# Substitutions in a minibinder against a vitamin B12-transporter ATPase

The binder covers a surface of helices and loops on a gammaproteobacterial vitamin B12-transporter ATPase, where hydrophobic and aromatic side chains mix with polar ones. All structures and binding changes here come from prediction, and none is measured in the lab.

Target sequence: MSQLMQLKDVAESTRLGPLSGEVSAGEILHLVGPNGAGKSTLLARMAGLTSGEGSIRFGGAPLETWIASKLAQHRAYLAQQQNPPFAMPVWHYLTLHQPDKTRTGHLNDVADMLGLGDKLGRCVNQLSGGEWQRVRLAAVILQIHPDANPVGQLLLLDEPMNSLDVAQQNALDGYYTSCVRLESRL

Starting binder, 64 residues: EMEFYDDKIKVGGFEFDINDILAFYDSRKNKLTMFVFKNGKATYTIEYEYDKKKDKNKVRVKKQ

This is the structural model for those sequences.
């Protein structure tokens, strides 16, 4: 039985104490704790975006040995915050994140799930903060979902529910059977 | 500057087919990274990020 990800003594100065654990394929894991407990720091480490103490293995190899363009095919990461980076139509932003661009029906289905169907033509910088959060969430779903990505394995979400109504939260919870999902929550 | 069309993006004197691109957004750095693939291998990386010192966005095209 192979573990998708293995963490050994992962730590970062005063932000994250030593942590060991394993992530198996097909799991939904919730990272629970108060703000400031190092959840965002841990997720950034697991996404391969930062370095620190201890080791992380992904797919049997040290995470730091993964080529960035390959890692982008296998995991998606939703961090908190930030204004939209530039004036780009929503549909264009979403298309750029979907590996198999021929699955346009899938893009529309995900957009509809997150209340974005009537916003595809708007530029991302004209969205409310909540709308932008939902666009970013849609993008990471499109990046990893097996309908458009046969090698997608890991979805890392930092407080993804903050911008969603109950129906949207329920729809997101139904997205679970084909990849590992790890979420931080309060 | 980066220009967005239905089937392509134009940046830094280059023109890239959107079907060859996989993007990854790191909101911690407000940085959009776009990997351009040819024959299954990344050939260019386009980085679009906010430069706090200059209070403007910047774009870099790197051949891999």
């Amino acid at each position: 039985m192979s573990q998708l990800m293995q963490l050994k003594d992962v730590a970062e100065s005063t932000r994250l104490g030593p942590l060991s654990g394993e992530v198996s394929a097909g799991e939904i894991l919730h990272l629970v704790g108060p703000n400031g407990a190092g959840k965002s720091t841990l997720l950034a480490r697991m996404a391969g975006l930062t370095s620190g103490e201890g080791s992380i293995r992904f797919g049997g190899a040290p995470l730091e040995t993964w080529i960035a363009s390959k890692l982008a095919q296998h995991r998606a990461y939703l961090a908190q915050q930030q204004n939209p980076p530039f004036a780009m139509p929503v549909w264009h932003y979403l298309t750029l994140h979907q590996p198999d661009k021929t699955r346009t029906g899938h893009l529309n289905d995900v957009a509809d799930m997150l209340g974005l169907g009537d916003k595809l033509g708007r530029c991302v910088n004209q969205l409310s903060g909540g709308e932008w959060q939902r666009v970013r969430l849609a993008a990471v779903i499109l990046q990893i979902h097996p309908d458009a990505n046969p090698v997608g394995q890991l979805l890392l979400l930092d407080e993804p529910m903050n911008s969603l109504d109950v129906a949207q939260q329920n729809a997101l919870d139904g997205y679970y059977t084909s990849c590992v999902r790890l979420e931080s929550r309060l | 500057e980066m220009e967005f069309y239905d089937d392509k993006i134009k940046v830094g004197g280059f023109e890239f087919d959107i079907n060859d691109i996989l993007a990854f957004y790191d909101s911690r750095k407000n940085k959009l990274t776009m990997f351009v693939f040819k024959n299954g291998k990344a050939t260019y990386t386009i980085e679009y990020e906010y430069d706090k010192k200059k209070d403007k966005n910047k774009v870099r095209v790197k051949k891999q």

In the starting model, the binder's fourth strand crosses this surface, with its Ala23 making a backbone hydrogen bond to target Leu96. Neighboring strands reach the target's Ala68–Ala72 helical patch and its loop around Pro85. Each round modifies the parent, the best design up to that point. Substitutions are always in the binder.

## Round 1: aspartate 26 to glutamate, asparagine 30 to histidine

The predicted binding outlook for this pair is strongly negative. In the parent, Asp26 grazes target Leu49 and Asn30 rests against target Pro85. Both replacements are larger and might crowd the interface, but the variant has no reliable pose in which to check. The parent stays.

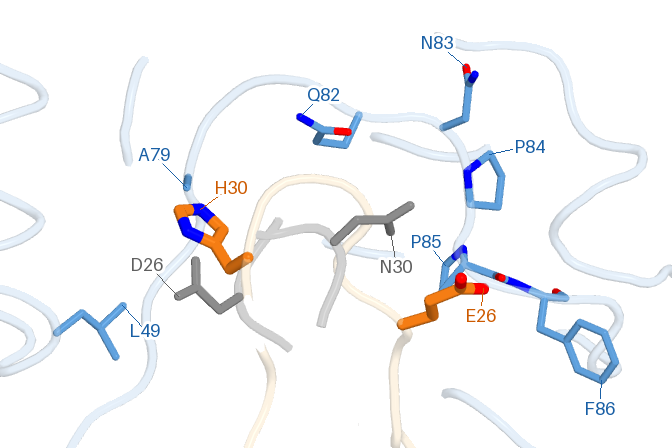
Histidine 30 and glutamate 26 overlaid on the parent's pose near target Leu49 and Pro85, with old side chains gray, new ones orange and target residues blue. Throughout, dashed lines are the polar contacts of just the one model drawn; the text goes by what most predictions agree on, which may be fewer bonds.

## Round 2: asparagine 19 to isoleucine, leucine 22 to methionine, alanine 42 to threonine

Relative to the parent, these substitutions seem to strongly disfavor predicted complex formation. Asn19 lies against target Lys101, Ala42 brushes target Ser69, and Leu22 sits among target Ala72, Gln73, His97 and Pro99. Flexible methionine may fill that site less well than branched leucine, though the variant's placement is too uncertain to tell. All three are dropped.

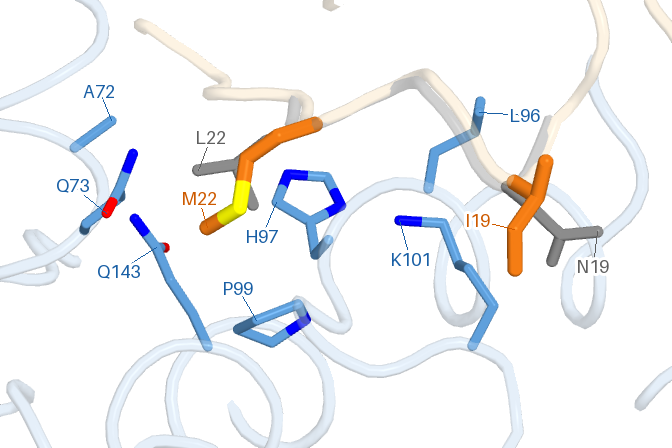
Methionine 22 and isoleucine 19 with target Ala72, His97, Pro99 and Lys101.

## Round 3: phenylalanine 4 to leucine, asparagine 57 to serine

The predicted affinity class is severely compromised. Phe4, on the first strand, meets target Met88 and His92, while Asn57 hydrogen-bonds to the backbone of target Pro85. Leucine lacks the flat ring and serine has less reach, so either could cost a contact. No dependable complex emerges, and neither is kept.

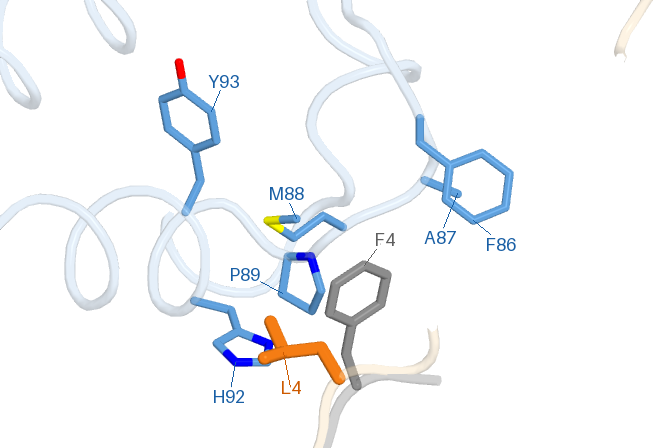
Leucine 4 overlaid on the parent's pose beside target Met88 and His92.

## Round 4: asparagine 30 to glutamate, phenylalanine 35 to alanine, asparagine 57 to isoleucine

Swap these in and the design is expected to be a much weaker binder. Alanine removes the ring that covers target Ala68, Ser69 and Ala72. Near target Pro85, glutamate adds a charge and isoleucine cannot make the side-chain hydrogen bond of Asn57. Each is a plausible liability, but the pose is unresolved and the parent stands.

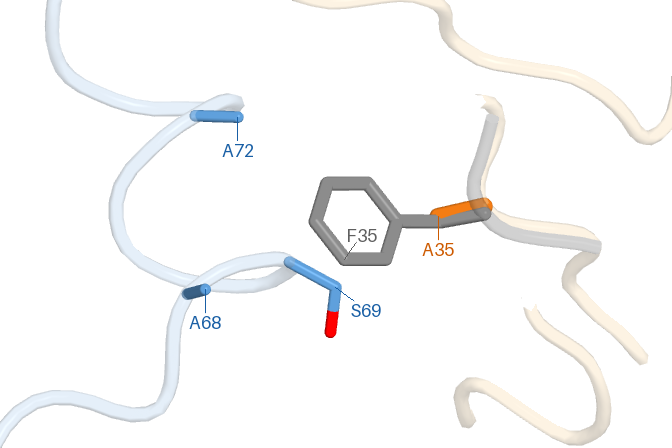
Alanine 35 with target Ala68, Ser69 and Ala72.

## Round 5: phenylalanine 24 to asparagine, tyrosine 48 to glutamate

This variant is predicted to associate about as readily as the parent. Phe24 lies against target Leu49, Arg75 and Tyr77, whereas Asn24 touches target Ala72 and hydrogen-bonds to Arg75 and Gln143. Glu48 keeps the contact that Tyr48 makes with target Phe86.

Elsewhere, binder Tyr25 leaves target Trp132 and Arg136 for Gln82, and binder Leu32 reaches target Tyr93. New polar bonds may offset the lost aromatic packing. With no net gain, the parent is retained.

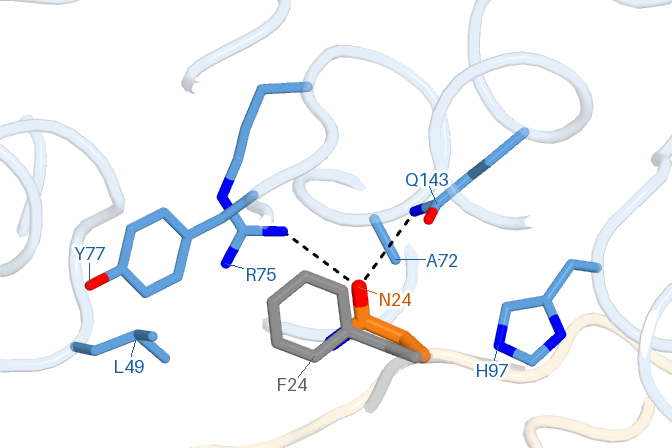
Asparagine 24 with target Ala72, Arg75 and Gln143.

## Round 6: phenylalanine 4 to asparagine, phenylalanine 24 to valine

The modelled binding outlook is negative, and the variant cannot be placed with confidence. The ring against target Met88 and His92 is gone, as in round 3. Valine 24 offers neither phenylalanine's broad surface nor asparagine's hydrogen bonds to target Arg75 and Gln143. Either loss could matter, and both substitutions are discarded.

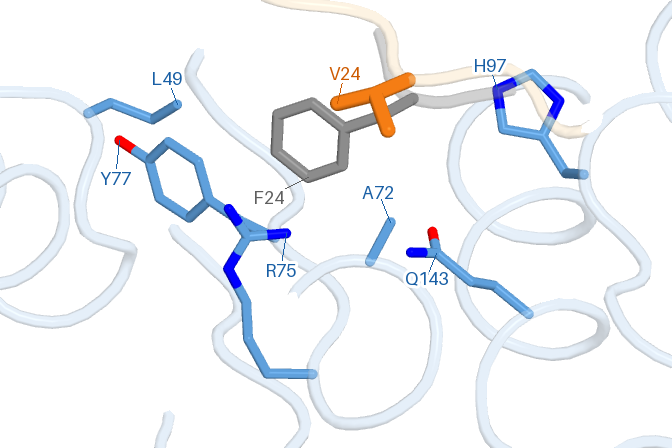
Valine 24 with target Leu49, Arg75 and Tyr77.

## Round 7: tyrosine 5 to asparagine, isoleucine 18 to glutamine, aspartate 26 to leucine

Against the parent, this set appears to heavily disfavor computed complex formation. Tyr5 only skims target Trp91 and His92, and Asp26 skims target Leu49. Loop residue Ile18 is more engaged, lying on target His92, Thr95 and Leu96, where a polar amide may fit poorly. Without a trustworthy pose this remains conjecture. The parent stays.

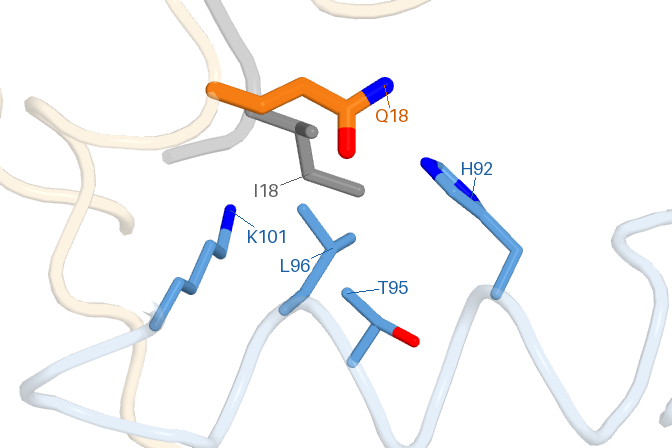
Glutamine 18 with target His92, Thr95 and Leu96.

## Round 8: asparagine 30 to leucine, phenylalanine 35 to glutamine

Expected affinity is sharply compromised, with no settled binding position. Leucine removes the amide beside target Pro85, and glutamine puts a flexible polar group over target Ala68 and Ala72. Those small nonpolar side chains probably suit a broad ring better, although position 30 could also be responsible. Neither substitution is carried forward.

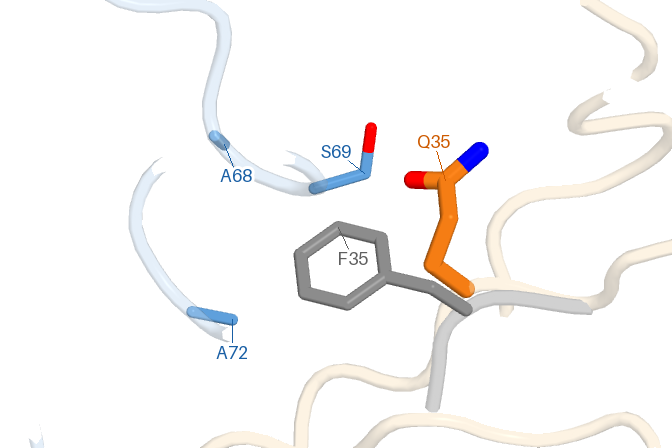
Glutamine 35 overlaid on the parent's pose at target Ala68, Ser69 and Ala72.

## Round 9: isoleucine 18 to glutamate, alanine 23 to valine, phenylalanine 35 to lysine

With these swapped in, the design is predicted to bind far more weakly. Charges replace hydrophobic groups facing target Leu96 and Ala72, and burying them would be costly. Valine also adds bulk where Ala23 pairs with the backbone of target Leu96. The uncertain pose cannot separate these possibilities, so all are set aside.

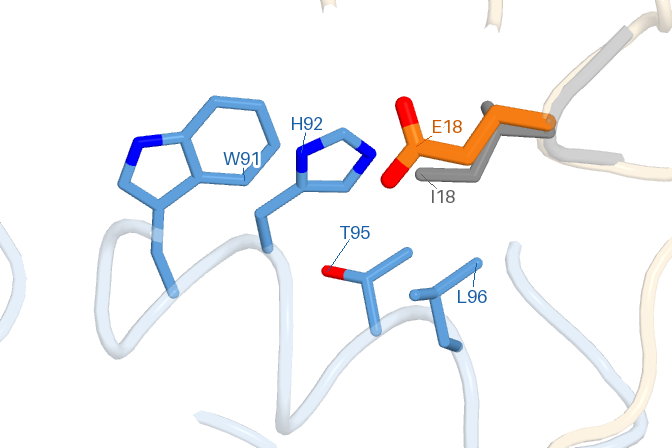
Glutamate 18 overlaid on the parent's pose near target His92, Thr95 and Leu96.

## Round 10: serine 27 to proline, phenylalanine 35 to tryptophan, asparagine 57 to aspartate

This variant is modelled to associate much more readily than the parent. Ser27 hydrogen-bonds to the backbone of target Gln80 and touches Gln82, whereas Pro27 settles against target Ala79 and may stiffen the binder loop. Trp35 covers the same Ala68, Ser69 and Ala72 patch with a larger ring. Asp57 trades the bond to target Pro85 for one to the Ala87 backbone, which suits a carboxylate acceptor, and touches Phe86.

Binder Phe4 also reaches target Pro89, Tyr5 gains a backbone bond to target His92, and Ile18 moves from target His92 and Thr95 toward Lys101. No single substitution can take the credit. All three enter the new parent.

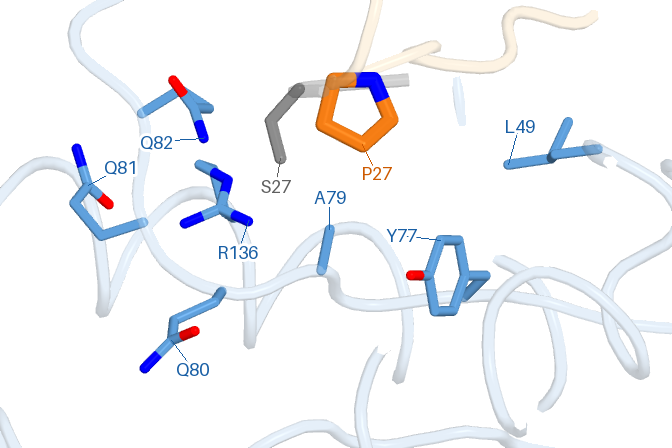
Proline 27 with target Ala79, Gln80 and Gln82.

## Round 11: tyrosine 5 to histidine, glycine 40 to glutamine

The computed binding outlook is strongly negative. His5 only grazes target His92, whose backbone-mediated bond with the binder passes from position 5 to Asp6. Binder Asp57 also loses its bond to target Ala87. Position 40 has no steady target contact before or after, though replacing a loop glycine could strain the fold. The contacts leave the size of the drop unexplained, and the parent is kept.

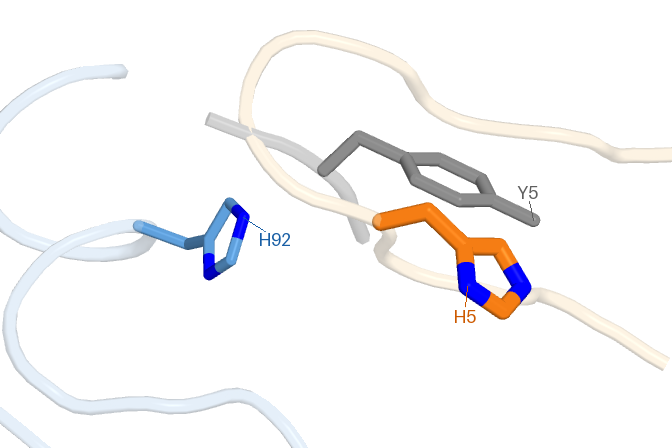
Histidine 5 beside target His92.

## Round 12: arginine 28 to tryptophan, tyrosine 50 to lysine

Relative to the parent, this pair seems to favor predicted complex formation. Arg28 touches target Leu49 and Thr50 and bonds to the Leu49 backbone. Trp28 instead lies against target Ala44, Leu49 and Gln81 and hydrogen-bonds to Tyr77. An indole offers both a nonpolar face and a donor, which plausibly suits this mixed site.

Tyr50 has only marginal contact with target Pro85 and Phe86, while Lys50 rests along Pro84 and Pro85, presumably through its methylene groups. Either could contribute, and both join the parent.

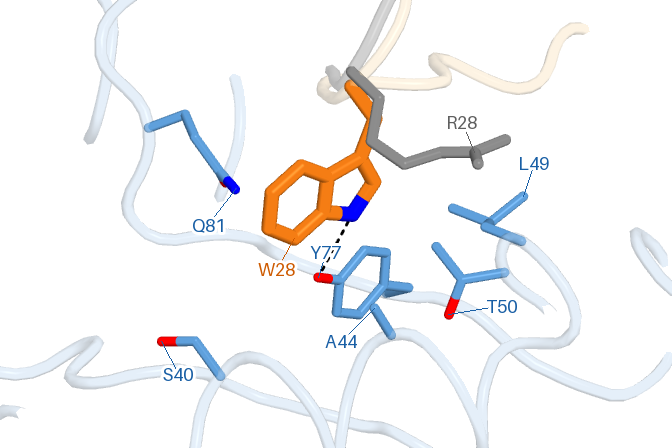
Tryptophan 28 with target Ala44, Leu49, Tyr77 and Gln81.

## Round 13: methionine 34 to asparagine, tyrosine 48 to lysine

Predicted affinity falls into a badly compromised class, without a credible pose. Met34 just brushes target Leu96, but Tyr48 now spans target Phe86, Ala87 and Met88 and bonds to the Ala87 backbone. Lysine may not reproduce that fit. However, glutamate at 48 was tolerated in round 5, on the earlier parent, and asparagine 34 might disturb the binder's sheet. Both are dropped.

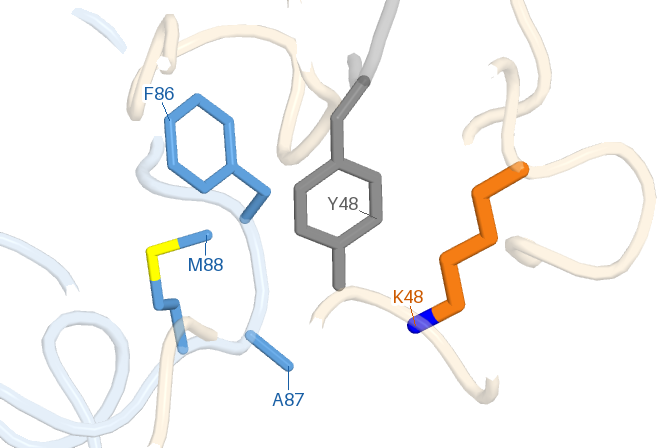
Lysine 48 overlaid on the parent's pose near target Phe86, Ala87 and Met88.

## Round 14: phenylalanine 24 to leucine, lysine 50 to arginine

Swap in this pair and the expected result is a much weaker binder. Phe24 contacts target Leu49, Ala72 and Arg75, but Leu24 only skims Arg75 and His97. Like valine, leucine supplies neither a ring nor hydrogen bonds. Arg50 keeps target Pro85 but loses Pro84, so both sites thin out. The parent stands.

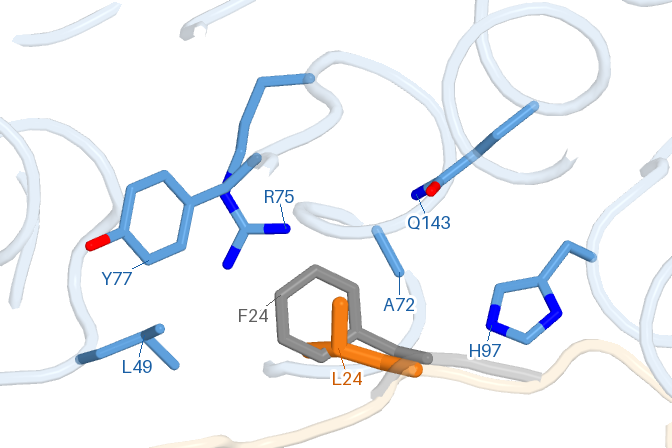
Leucine 24 with target Leu49, Ala72, Arg75 and His97.

## Round 15: alanine 23 to leucine, methionine 34 to phenylalanine, alanine 42 to glutamine

This variant is predicted to associate far less readily than the parent. Leu23 keeps the backbone bond to target Leu96 and adds Tyr93. Phe34 reaches target Phe86, and Gln42 turns a glancing contact with target Ser69 into a hydrogen bond.

Elsewhere, binder Phe4, Ile9 and Ile18 lose target Pro89, Leu96 and Lys101, respectively, while other contacts form. The added bulk may shift the sheet, but the contacts do not clearly explain the decline. None is kept.

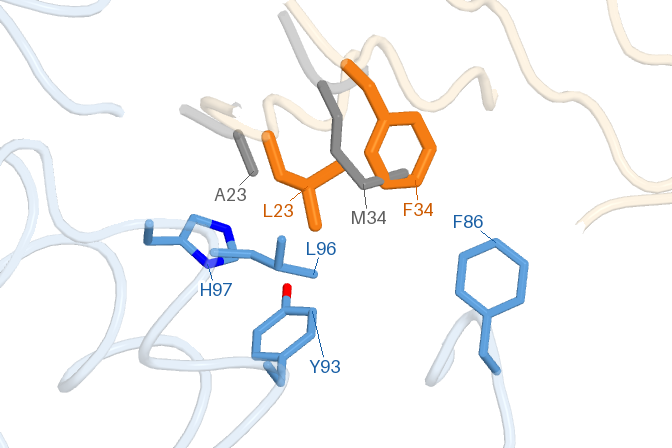
Leucine 23 and phenylalanine 34 with target Phe86, Tyr93, Leu96 and His97.

## The resulting design

The best design comes from round 12 and carries Pro27, Trp28, Trp35, Lys50 and Asp57. Its interface is modelled with confidence, and it is predicted to bind far better than the start.

Final sequence: EMEFYDDKIKVGGFEFDINDILAFYDPWKNKLTMWVFKNGKATYTIEYEKDKKKDKDKVRVKKQ

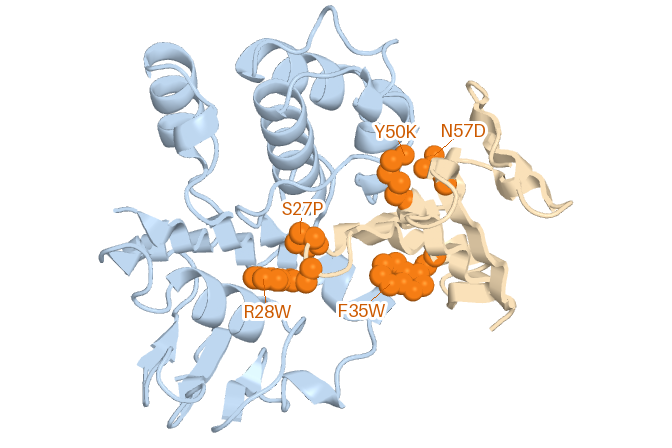
The whole final complex, with the target pale blue, the binder pale orange and side chains that differ from the start as orange spheres.

## What this target wants

The predictions favor a central binder strand with Ile21 and Leu22 lying along the target's Leu96–Pro99 stretch and a small Ala23 bonded to the Leu96 backbone. Around it they favor rings: Phe4 at target Met88 and His92, Trp35 over target Ala68 and Ala72, and Pro27 with Trp28 near target Tyr77. Position 24 appears to need either an aromatic face or hydrogen bonds toward target Arg75.

Along the target's Pro84–Met88 loop, the favored design combines packing from binder Leu32, Tyr48 and Lys50 with hydrogen bonds from Asn30, Tyr48 and Asp57 to the target backbone.

The predictions disfavor variants with polar residues at binder position 18, nonaromatic ones at 4 or 35, extra bulk at 23, valine or leucine at 24, or replacements for Asn30. Every substitution was tested alongside others, so these preferences are inferences from combinations.